# Design review: a minibinder for a bacterial pyridoxamine 5'-phosphate oxidase-like domain

The target is a bacterial protein annotated as a pyridoxamine 5'-phosphate oxidase N-terminal domain-containing protein. Enzymes of the family it is named for use a flavin cofactor in vitamin B6 metabolism. The binder is an 84-residue minibinder. Both the structures and the binding outcomes described here are computed, not measured.

Target sequence: MNDATRLLGEQQYVELTTFRRNGTPVATPVWIAPDGDDLLIVTVDDTGKTKRLAHTARVELRPCDMRGRVDTDAPRYAARARVERGEAAVARVKKAVGAKYGWWYRALTLFEPVLDRLPGRKVRAAIIVTDVELLES

Starting binder sequence: SEREEVKKEIREAYEQLANKLETEDFSGLEKEGSNQGEFFSTMKRTVENYDEIGLDSLSLKYLKAVRLFLKASLEFLEEYKKSQ

This is the structural model for those sequences.
């Protein structure tokens, strides 16, 4: 694991930037967790992030706060990301995020069997982030 | 009984959460795509469908999971408010 990956994986919250086909950036705060040399993000599938990643793997990341605010001097990282689907991918990301984010996410994970019986169930996927490189500020 | 105590705590946490969602401003959490927003959407979905949970049909394990999630939701909202 390189230093950029480690430092980014230690952040409480991260702004993930994905890109539209025309290059327009779209930034969203995410929960990110390390697993080996990878960084993992749990997401709802078939959303803006997963749709944008279908046509480009390019992403940028910056540390942020709970509200998604980014300090002017926050480091910027370039990386590549891909979406992985299916039970194994979802289990992997849930384990990594649960280990980092503690009891909030563990509470959700334990509750999900009950939640899945209710209207509005959403399918989850994993975003796998690789090749993290610190960009010049 | 343990079941009745857990169900009581669930009802109390549900009422607190429902009241907060109705009376306090969390519009900043309604942005799609963020994990914070997805967690918020999940707690709203839970409150909206509370009667459909069917607490009397759940094992004690799942009752404890419902309780834990409702308490985690309340703490999450407090942390969000502190982050202003």
């Amino acid at each position: 694991m390189n230093d950029a990956t480690r430092l980014l994986g230690e952040q409480q919250y991260v702004e993930l930037t994905t890109f539209r086909r025309n290059g327009t950036p779209v930034a969203t705060p995410v929960w990110i967790a390390p697993d080996g040399d990878d960084l993992l993000i749990v997401t709802v599938d078939d959303t803006g992030k997963t749709k944008r990643l279908a046509h480009t793997a390019r992403v940028e990341l910056r540390p942020c706060d709970m509200r998604g605010r980014v300090d002017t001097d926050a480091p910027r990282y370039a990386a590549r990301a891909r979406v992985e689907r299916g039970e194994a991918a979802v289990a992997r990301v849930k384990k990594a995020v649960g280990a980092k984010y503690g009891w909030w996410y563990r509470a959700l994970t334990l509750f999900e069997p009950v939640l899945d019986r209710l209207p509005g169930r959403k399918v989850r996927a994993a975003i796998i982030v690789t090749d993290v490189e610190l960009l010049e500020s | 009984s343990e079941r009745e105590e857990v169900k009581k705590e669930i009802r109390e946490a549900y009422e607190q959460l429902a009241n907060k969602l109705e009376t306090e401003d969390f519009s900043g959490l309604e942005k799609e795509g963020s994990n914070q927003g997805e967690f918020f959407s999940t707690m709203k979905r839970t409150v909206e469908n509370y009667d459909e949970i069917g607490l009397d049909s759940l094992s004690l394990k799942y009752l404890k999971a419902v309780r834990l999630f409702l308490k985690a939701s309340l703490e999450f909202l407090e942390e969000y408010k502190k982050s202003q």

The site on the target is broad and largely nonpolar. Its helices offer Trp103, Trp104, Leu108, Leu110, Phe111 and Val114. Strand residues Pro29, Val30, Thr43 and Val44 line one side, with Trp31 close by, and loops contribute Tyr13, Met66, Arg67 and the stretch from Leu118 to Arg121. The binder covers this surface mainly with its second and third helices. Each candidate below is compared with the parent sequence, meaning the best design so far.

## 1. F39M and A65Q

The first candidate changes two helix positions. In the parent sequence, binder Phe39 packs against the target's Trp31 and Leu108, while binder Ala65 sits against Leu110. Following F39M and A65Q, this binder is predicted to bind the target more weakly, so the parent sequence stays. Met39 now only grazes Trp31 and loses Leu108, while Gln65 keeps Leu110. Methionine has no aromatic ring to lay against these residues, which may be part of the cost.

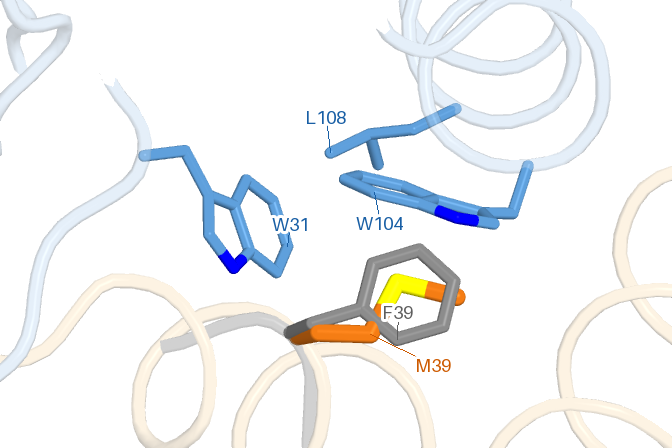
Close-up of F39M, with the old side chain gray, the new one orange, and the target's Trp31, Trp104 and Leu108 blue. In every panel, a dashed line is a polar contact in that particular model; a bond that most other predictions lack is treated as absent in the text.

## 2. Q36K and V66F

Binder Gln36 packs on the target's Tyr13 and Trp31, and its side chain hydrogen-bonds to Trp31 and to the backbone of Met66. Binder Val66 packs on Phe111 and Val114. The Q36K, V66F variant should bind the target far less tightly than the parent sequence, by prediction, and is dropped. Lys36 loses Tyr13 and the Trp31 hydrogen bond, and Phe66 loses Val114. Nearby, binder Asn35 gives up its backbone pairing with target Pro29. Phenylalanine's extra bulk at 66 may disturb the fit, though the pair cannot be separated.

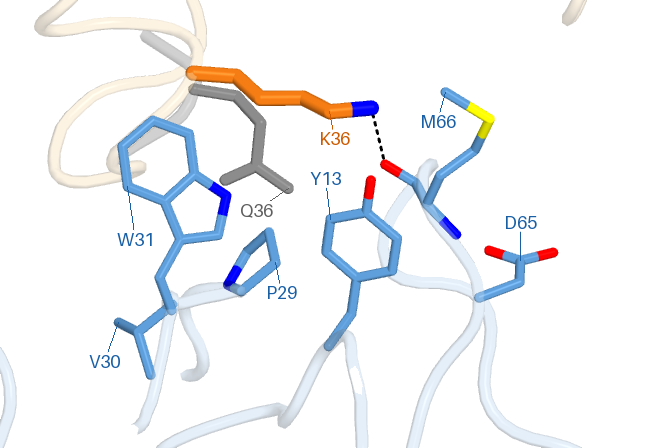
Close-up of Q36K beside the target's Tyr13, Pro29, Val30, Trp31, Asp65 and Met66.

## 3. Y62F and E75K

Binder Tyr62 packs on the target's Pro113 and Val114. Binder Glu75 packs on Trp103 and hydrogen-bonds to it. With Y62F and E75K, the overall complex seems, in the model, about as tightly bound as before, and the parent sequence is kept. Phe62 holds both of its contacts, and Lys75 still packs on Trp103 but without the hydrogen bond. Phenylalanine keeps the aromatic ring and drops only a hydroxyl that makes no listed hydrogen bond to the target, which fits the small effect.

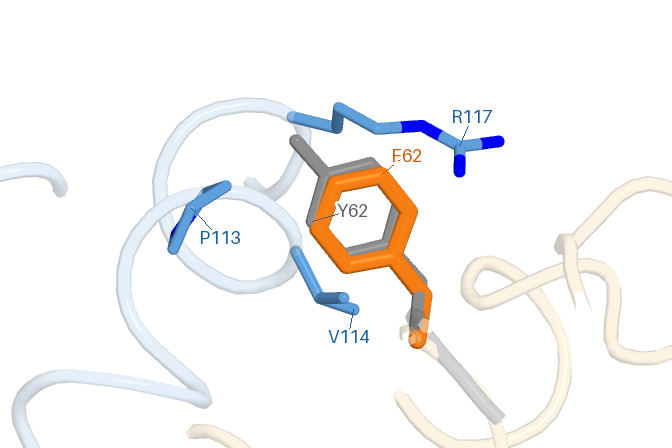
Close-up of Y62F beside the target's Pro113, Val114 and Arg117.

## 4. E75K and E79F

E75K returns, now with E79F. Binder Glu75 has the same packing and hydrogen bond to the target's Trp103, and binder Glu79 packs on Met66 and Trp104. Carrying E75K and E79F, the binder forms a predicted interaction with the target that roughly matches that of the parent sequence, which remains in place. Phe79 keeps both neighbors, while Lys75 again keeps only the packing. The near-unchanged contacts suggest that neither position depends strongly on a negative charge.

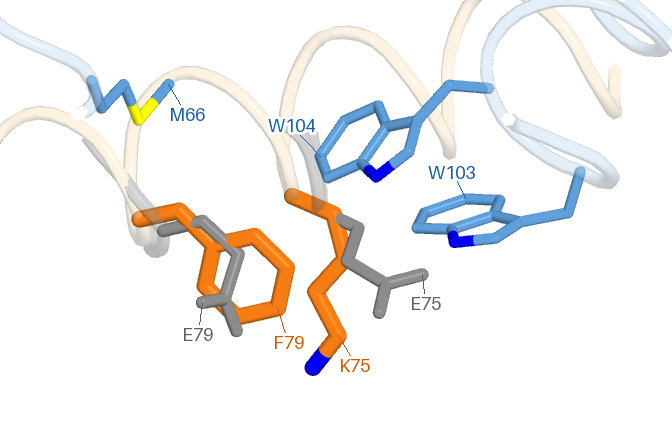
Close-up of E79F and E75K beside the target's Met66, Trp103 and Trp104.

## 5. T46K and V66F

Binder Thr46 and Val66 both pack on the target's Phe111, and Val66 also reaches Val114. Provided T46K and V66F are present, the binder's hold on the target is expected to loosen greatly, so the parent sequence is unchanged. Lys46 leaves Phe111 for Leu115, and Phe66 keeps only Phe111. Binder Arg45 also loses its hydrogen bond to the backbone of Leu115. A charged lysine is probably a poor match for such nonpolar surroundings, but V66F shares any blame.

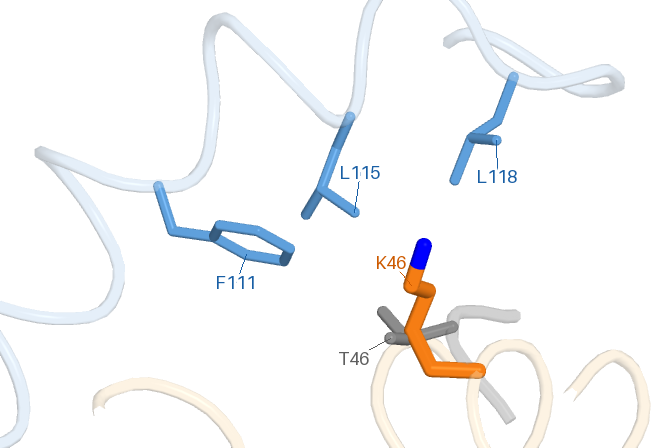
Close-up of T46K beside the target's Phe111, Leu115 and Leu118.

## 6. N35S and A65S

Binder Asn35 pairs backbone to backbone with the target's Pro29, packs on Val30 and Trp31, and hydrogen-bonds through its side chain to the backbones of Trp31 and Val42. Binder Ala65 packs on Leu110. Following N35S and A65S, this binder is predicted to bind the target more strongly, and both edits are carried forward. Ser35 keeps everything except the Val42 bond, and Ser65 keeps Leu110. Binder Glu38 gains hydrogen bonds to Thr43 and to the backbone of Val44. Those new polar links may explain the gain, but the two edits are not tested apart.

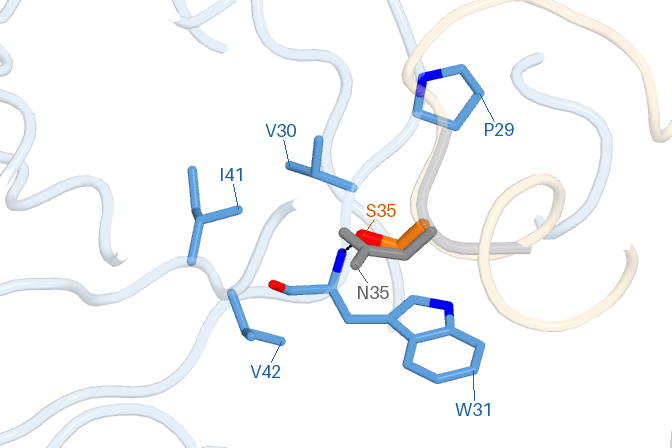
Close-up of N35S beside the target's Pro29, Val30, Trp31, Ile41 and Val42.

## 7. K31V and S65M

Binder Lys31 has no steady contact with the target in the new parent sequence, and binder Ser65 packs on Leu110. The K31V, S65M variant should, according to the model, bind the target far less tightly than the parent sequence, which stays as it is. Val31 merely grazes Thr28 and Pro29. Met65 keeps Leu110, but binder Leu58 loses Val114 and binder Phe39 loses Trp104. Methionine is much larger than serine, so crowding at 65 is a plausible cause.

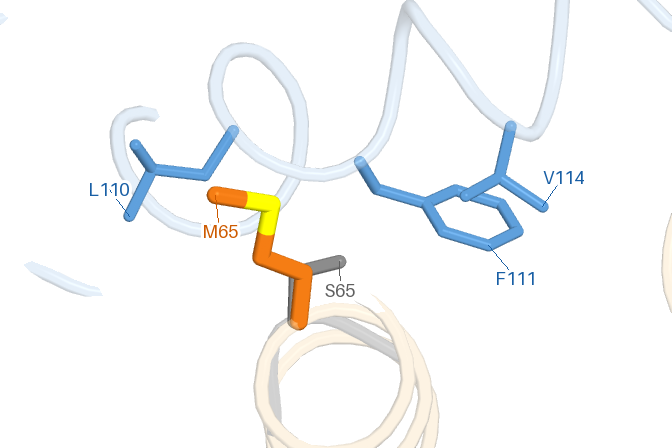
Close-up of S65M beside the target's Leu110, Phe111 and Val114.

## 8. E52L and V66T

Binder Glu52 makes only slight contact with the target's Leu118, while binder Val66 packs on Phe111 and Val114. With E52L and V66T, the overall complex seems more tightly bound in the prediction, and both edits join the parent sequence. Leu52 now packs on Pro119. Thr66 keeps Phe111 but gives up Val114, and binder Ser65 gains a hydrogen bond to the backbone of Leu110. Nonpolar leucine is a natural partner for proline, though the share owed to each edit is unknown.

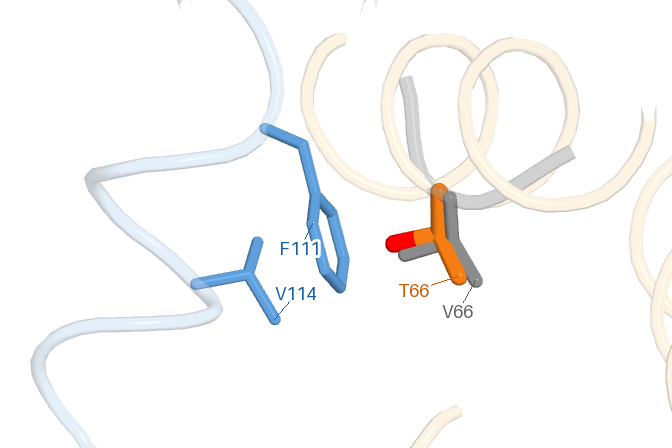
Close-up of V66T beside the target's Phe111 and Val114.

## 9. S35Q and Q36D

Binder Ser35 pairs with the target's Pro29 through its backbone, packs on Val30 and Trp31, and hydrogen-bonds to the backbone of Trp31. Binder Gln36 packs on Tyr13 and Trp31 and hydrogen-bonds to the backbone of Met66. Carrying S35Q and Q36D, the binder forms a predicted interaction with the target that is far weaker than that of the parent sequence, so neither edit is kept. Gln35 reaches Val42 but loses the Pro29 pairing, and Asp36 keeps only a hydrogen bond to Tyr13. Aspartate is shorter than glutamine, which may account for its lost packing.

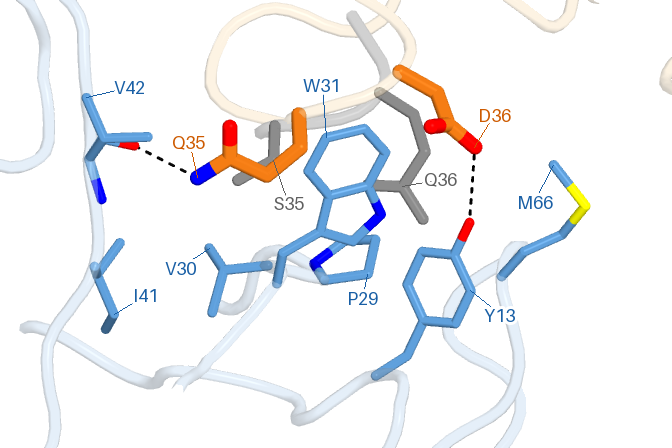
Close-up of S35Q and Q36D beside the target's Tyr13, Pro29, Val30, Trp31, Ile41, Val42 and Met66.

## 10. T66D and E79D

Binder Thr66 packs on the target's Phe111, and binder Glu79 packs on Met66 and Trp104. Provided T66D and E79D are present, the binder's hold on the target is predicted to loosen greatly, and the parent sequence stands. Asp66 forms a salt bridge with Arg117 and packs on Val114, but it leaves Phe111, as does binder Thr46. Asp79 loses Trp104. Placing a charge among nonpolar residues at 66 may cost more than the salt bridge returns.

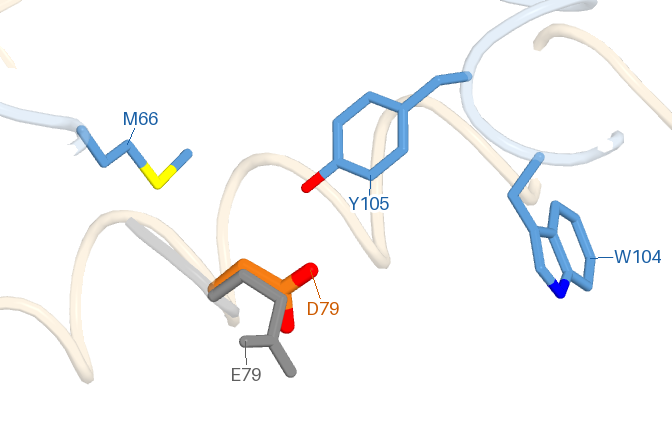
Close-up of E79D beside the target's Met66, Trp104 and Tyr105.

## 11. K31Y and L68M

Binder Lys31 now hydrogen-bonds to the backbone of the target's Ala27, and binder Leu68 packs on Trp103 and Ala107. Following K31Y and L68M, this binder is predicted to bind the target about as strongly as before, leaving the parent sequence in place. Tyr31 keeps its hydrogen bond and adds Thr28 and Pro29, while Met68 adds Arg106 and Leu110. The contacts do not explain why this wider reach brings no predicted gain.

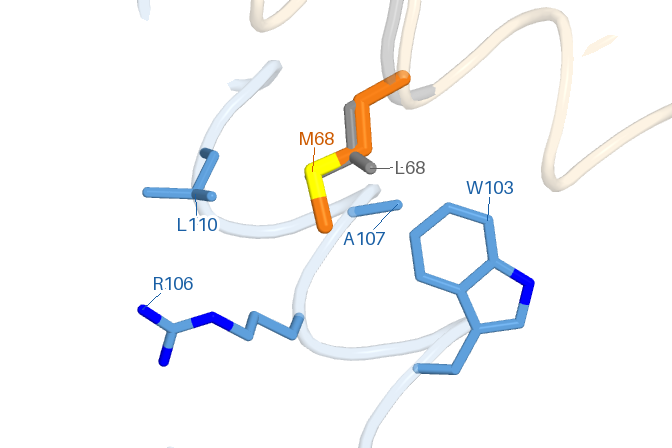
Close-up of L68M beside the target's Trp103, Arg106, Ala107 and Leu110.

## 12. K31Q and E79K

Binder Lys31 again starts with its hydrogen bond to the backbone of the target's Ala27, and binder Glu79 with its packing on Met66 and Trp104. The K31Q, E79K variant should, by prediction, bind the target about as well as the parent sequence, which is retained. Gln31 and Lys79 keep all of these contacts. Reversing the charge at 79 seems to matter little, perhaps because its contacts there are packing rather than salt bridges.

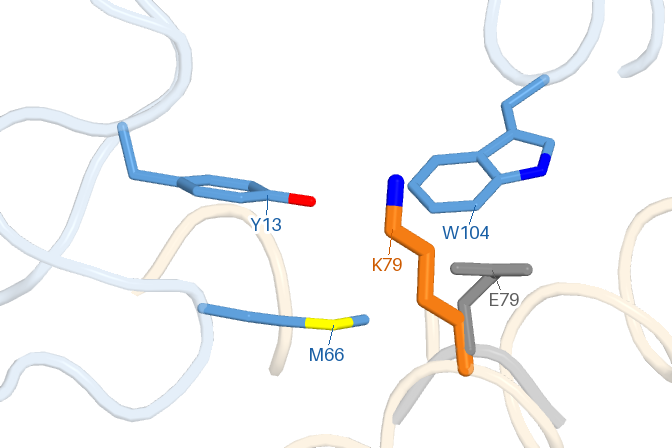
Close-up of E79K beside the target's Tyr13, Met66 and Trp104.

## 13. E38L and L58N

Binder Glu38 hydrogen-bonds to the target's Thr43 and to the backbone of Val44, packs on both, and forms a salt bridge with Lys49. Binder Leu58 packs on Val114. With E38L and L58N, the overall complex seems much more loosely bound in the model, and the edits are set aside. Leu38 keeps only its packing on Val44, while Asn58 trades Val114 for a hydrogen bond to Arg117. Uncharged leucine cannot form a salt bridge with Lys49, a likely part of the loss.

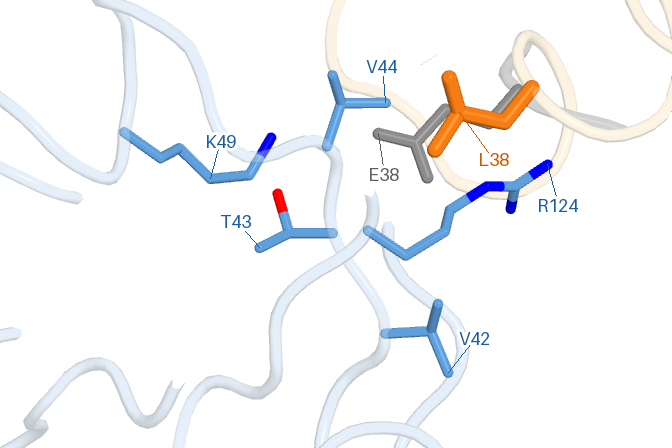
Close-up of E38L beside the target's Val42, Thr43, Val44, Lys49 and Arg124.

## 14. E38K and F69L

Binder Glu38 has the same polar links to the target's Thr43, Val44 and Lys49, and binder Phe69 packs on Leu108 and Phe111. Carrying E38K and F69L, the binder forms a predicted interaction with the target that is far weaker than that of the parent sequence, which is kept. The model gives no dependable placement for this variant, so its new contacts cannot be described. Lysine at 38 would put like charges near each other at Lys49, a plausible but unconfirmed reason.

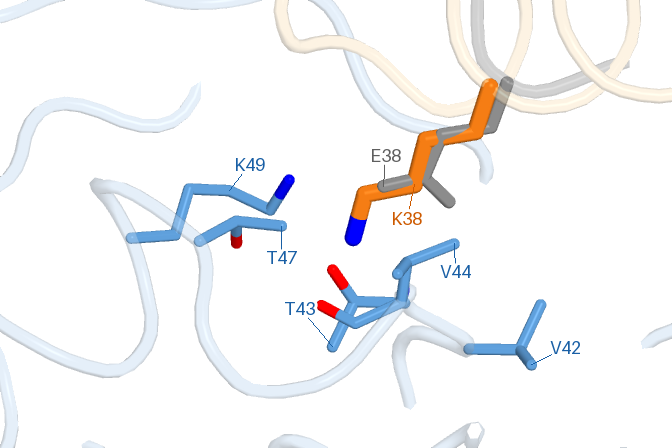
Close-up of E38K, the variant laid onto the earlier design's pose, beside the target's Val42, Thr43, Val44, Thr47 and Lys49.

## 15. I53L and E75N

Binder Ile53 packs on the target's Leu118, and binder Glu75 packs on and hydrogen-bonds to Trp103. Provided I53L and E75N are present, the binder's hold on the target is expected to stay about the same, so the parent sequence does not change. Leu53 keeps Leu118 and adds Phe111. Asn75 still packs on Trp103 but hydrogen-bonds to Trp104 instead. Isoleucine and leucine are alike in size and polarity, consistent with the small effect.

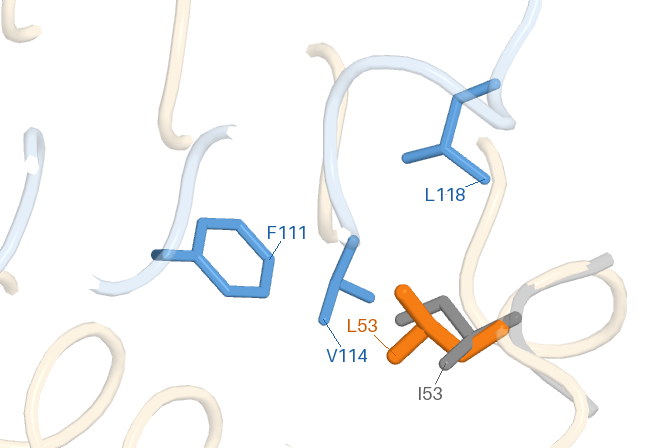
Close-up of I53L beside the target's Phe111, Val114 and Leu118.

## 16. Q36E and N49S

Binder Gln36 packs on the target's Tyr13 and Trp31 and hydrogen-bonds to the backbone of Met66. Binder Asn49 packs on Leu118 and Pro119. Following Q36E and N49S, this binder is predicted to bind the target more weakly, and the parent sequence is retained. Glu36 packs on Met66 and hydrogen-bonds to Trp31 but loses the bond to the Met66 backbone. Ser49 keeps Leu118 and loses Pro119, as might be expected of a smaller side chain.

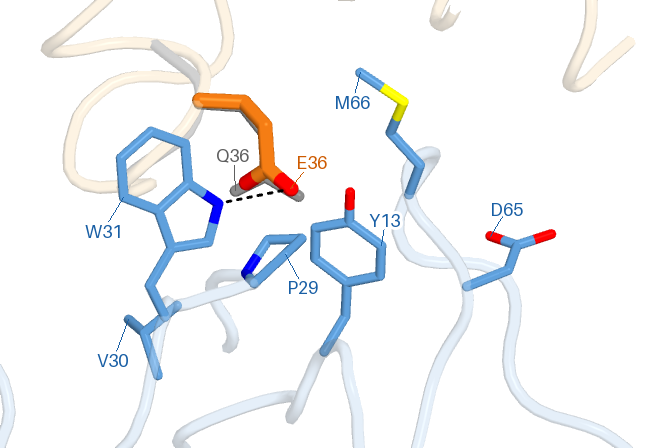
Close-up of Q36E beside the target's Tyr13, Pro29, Val30, Trp31, Asp65 and Met66.

## The best design

The best design is the parent sequence from candidate 8, carrying N35S, A65S, E52L and V66T. It is predicted to bind far more strongly than the starting design.

Final binder sequence: SEREEVKKEIREAYEQLANKLETEDFSGLEKEGSSQGEFFSTMKRTVENYDLIGLDSLSLKYLKSTRLFLKASLEFLEEYKKSQ

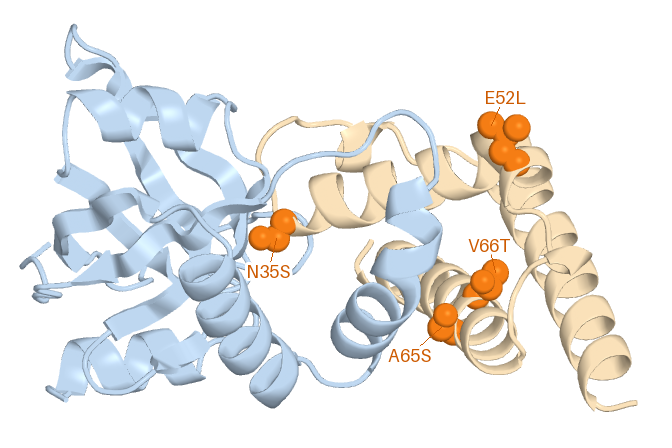
The whole final complex, with the target pale blue, the binder pale orange, and the side chains that differ from the start shown as orange spheres.

## What this target wants from a binder

The predictions favor a binder that covers the nonpolar helical surface and also makes precise polar contacts along the strand side. Nearly every candidate pairs two edits, so these lessons are leanings rather than proofs.

On the strand side, position 38 favors glutamate, which can reach Thr43, Val44 and Lys49; both leucine and lysine come with large predicted losses. Position 35 favors small serine, with its backbone pairing to Pro29 intact. Position 36 favors glutamine, since lysine, aspartate and glutamate all accompany weaker predictions.

Against the helices, position 39 favors phenylalanine over methionine, and position 69 probably favors it over leucine. Position 65 favors a small side chain: serine appears in a gain, glutamine and methionine in losses. Position 66 favors threonine, while bulky phenylalanine and charged aspartate are best avoided. Leucine suits position 52, beside Pro119, and the nonpolar leucine at 58 and the threonine at 46 look worth keeping.

Other positions leave room for change. Position 75 accepts lysine or asparagine, and position 79 accepts phenylalanine or lysine, as long as the packing on the tryptophans remains. Position 31 tolerates tyrosine or glutamine, and conservative swaps at 53, 62 and 68 change little. Above all, the predictions advise against adding bulk or charge where the binder meets Leu110 and Phe111, and against trading away Glu38's polar links for nonpolar contact.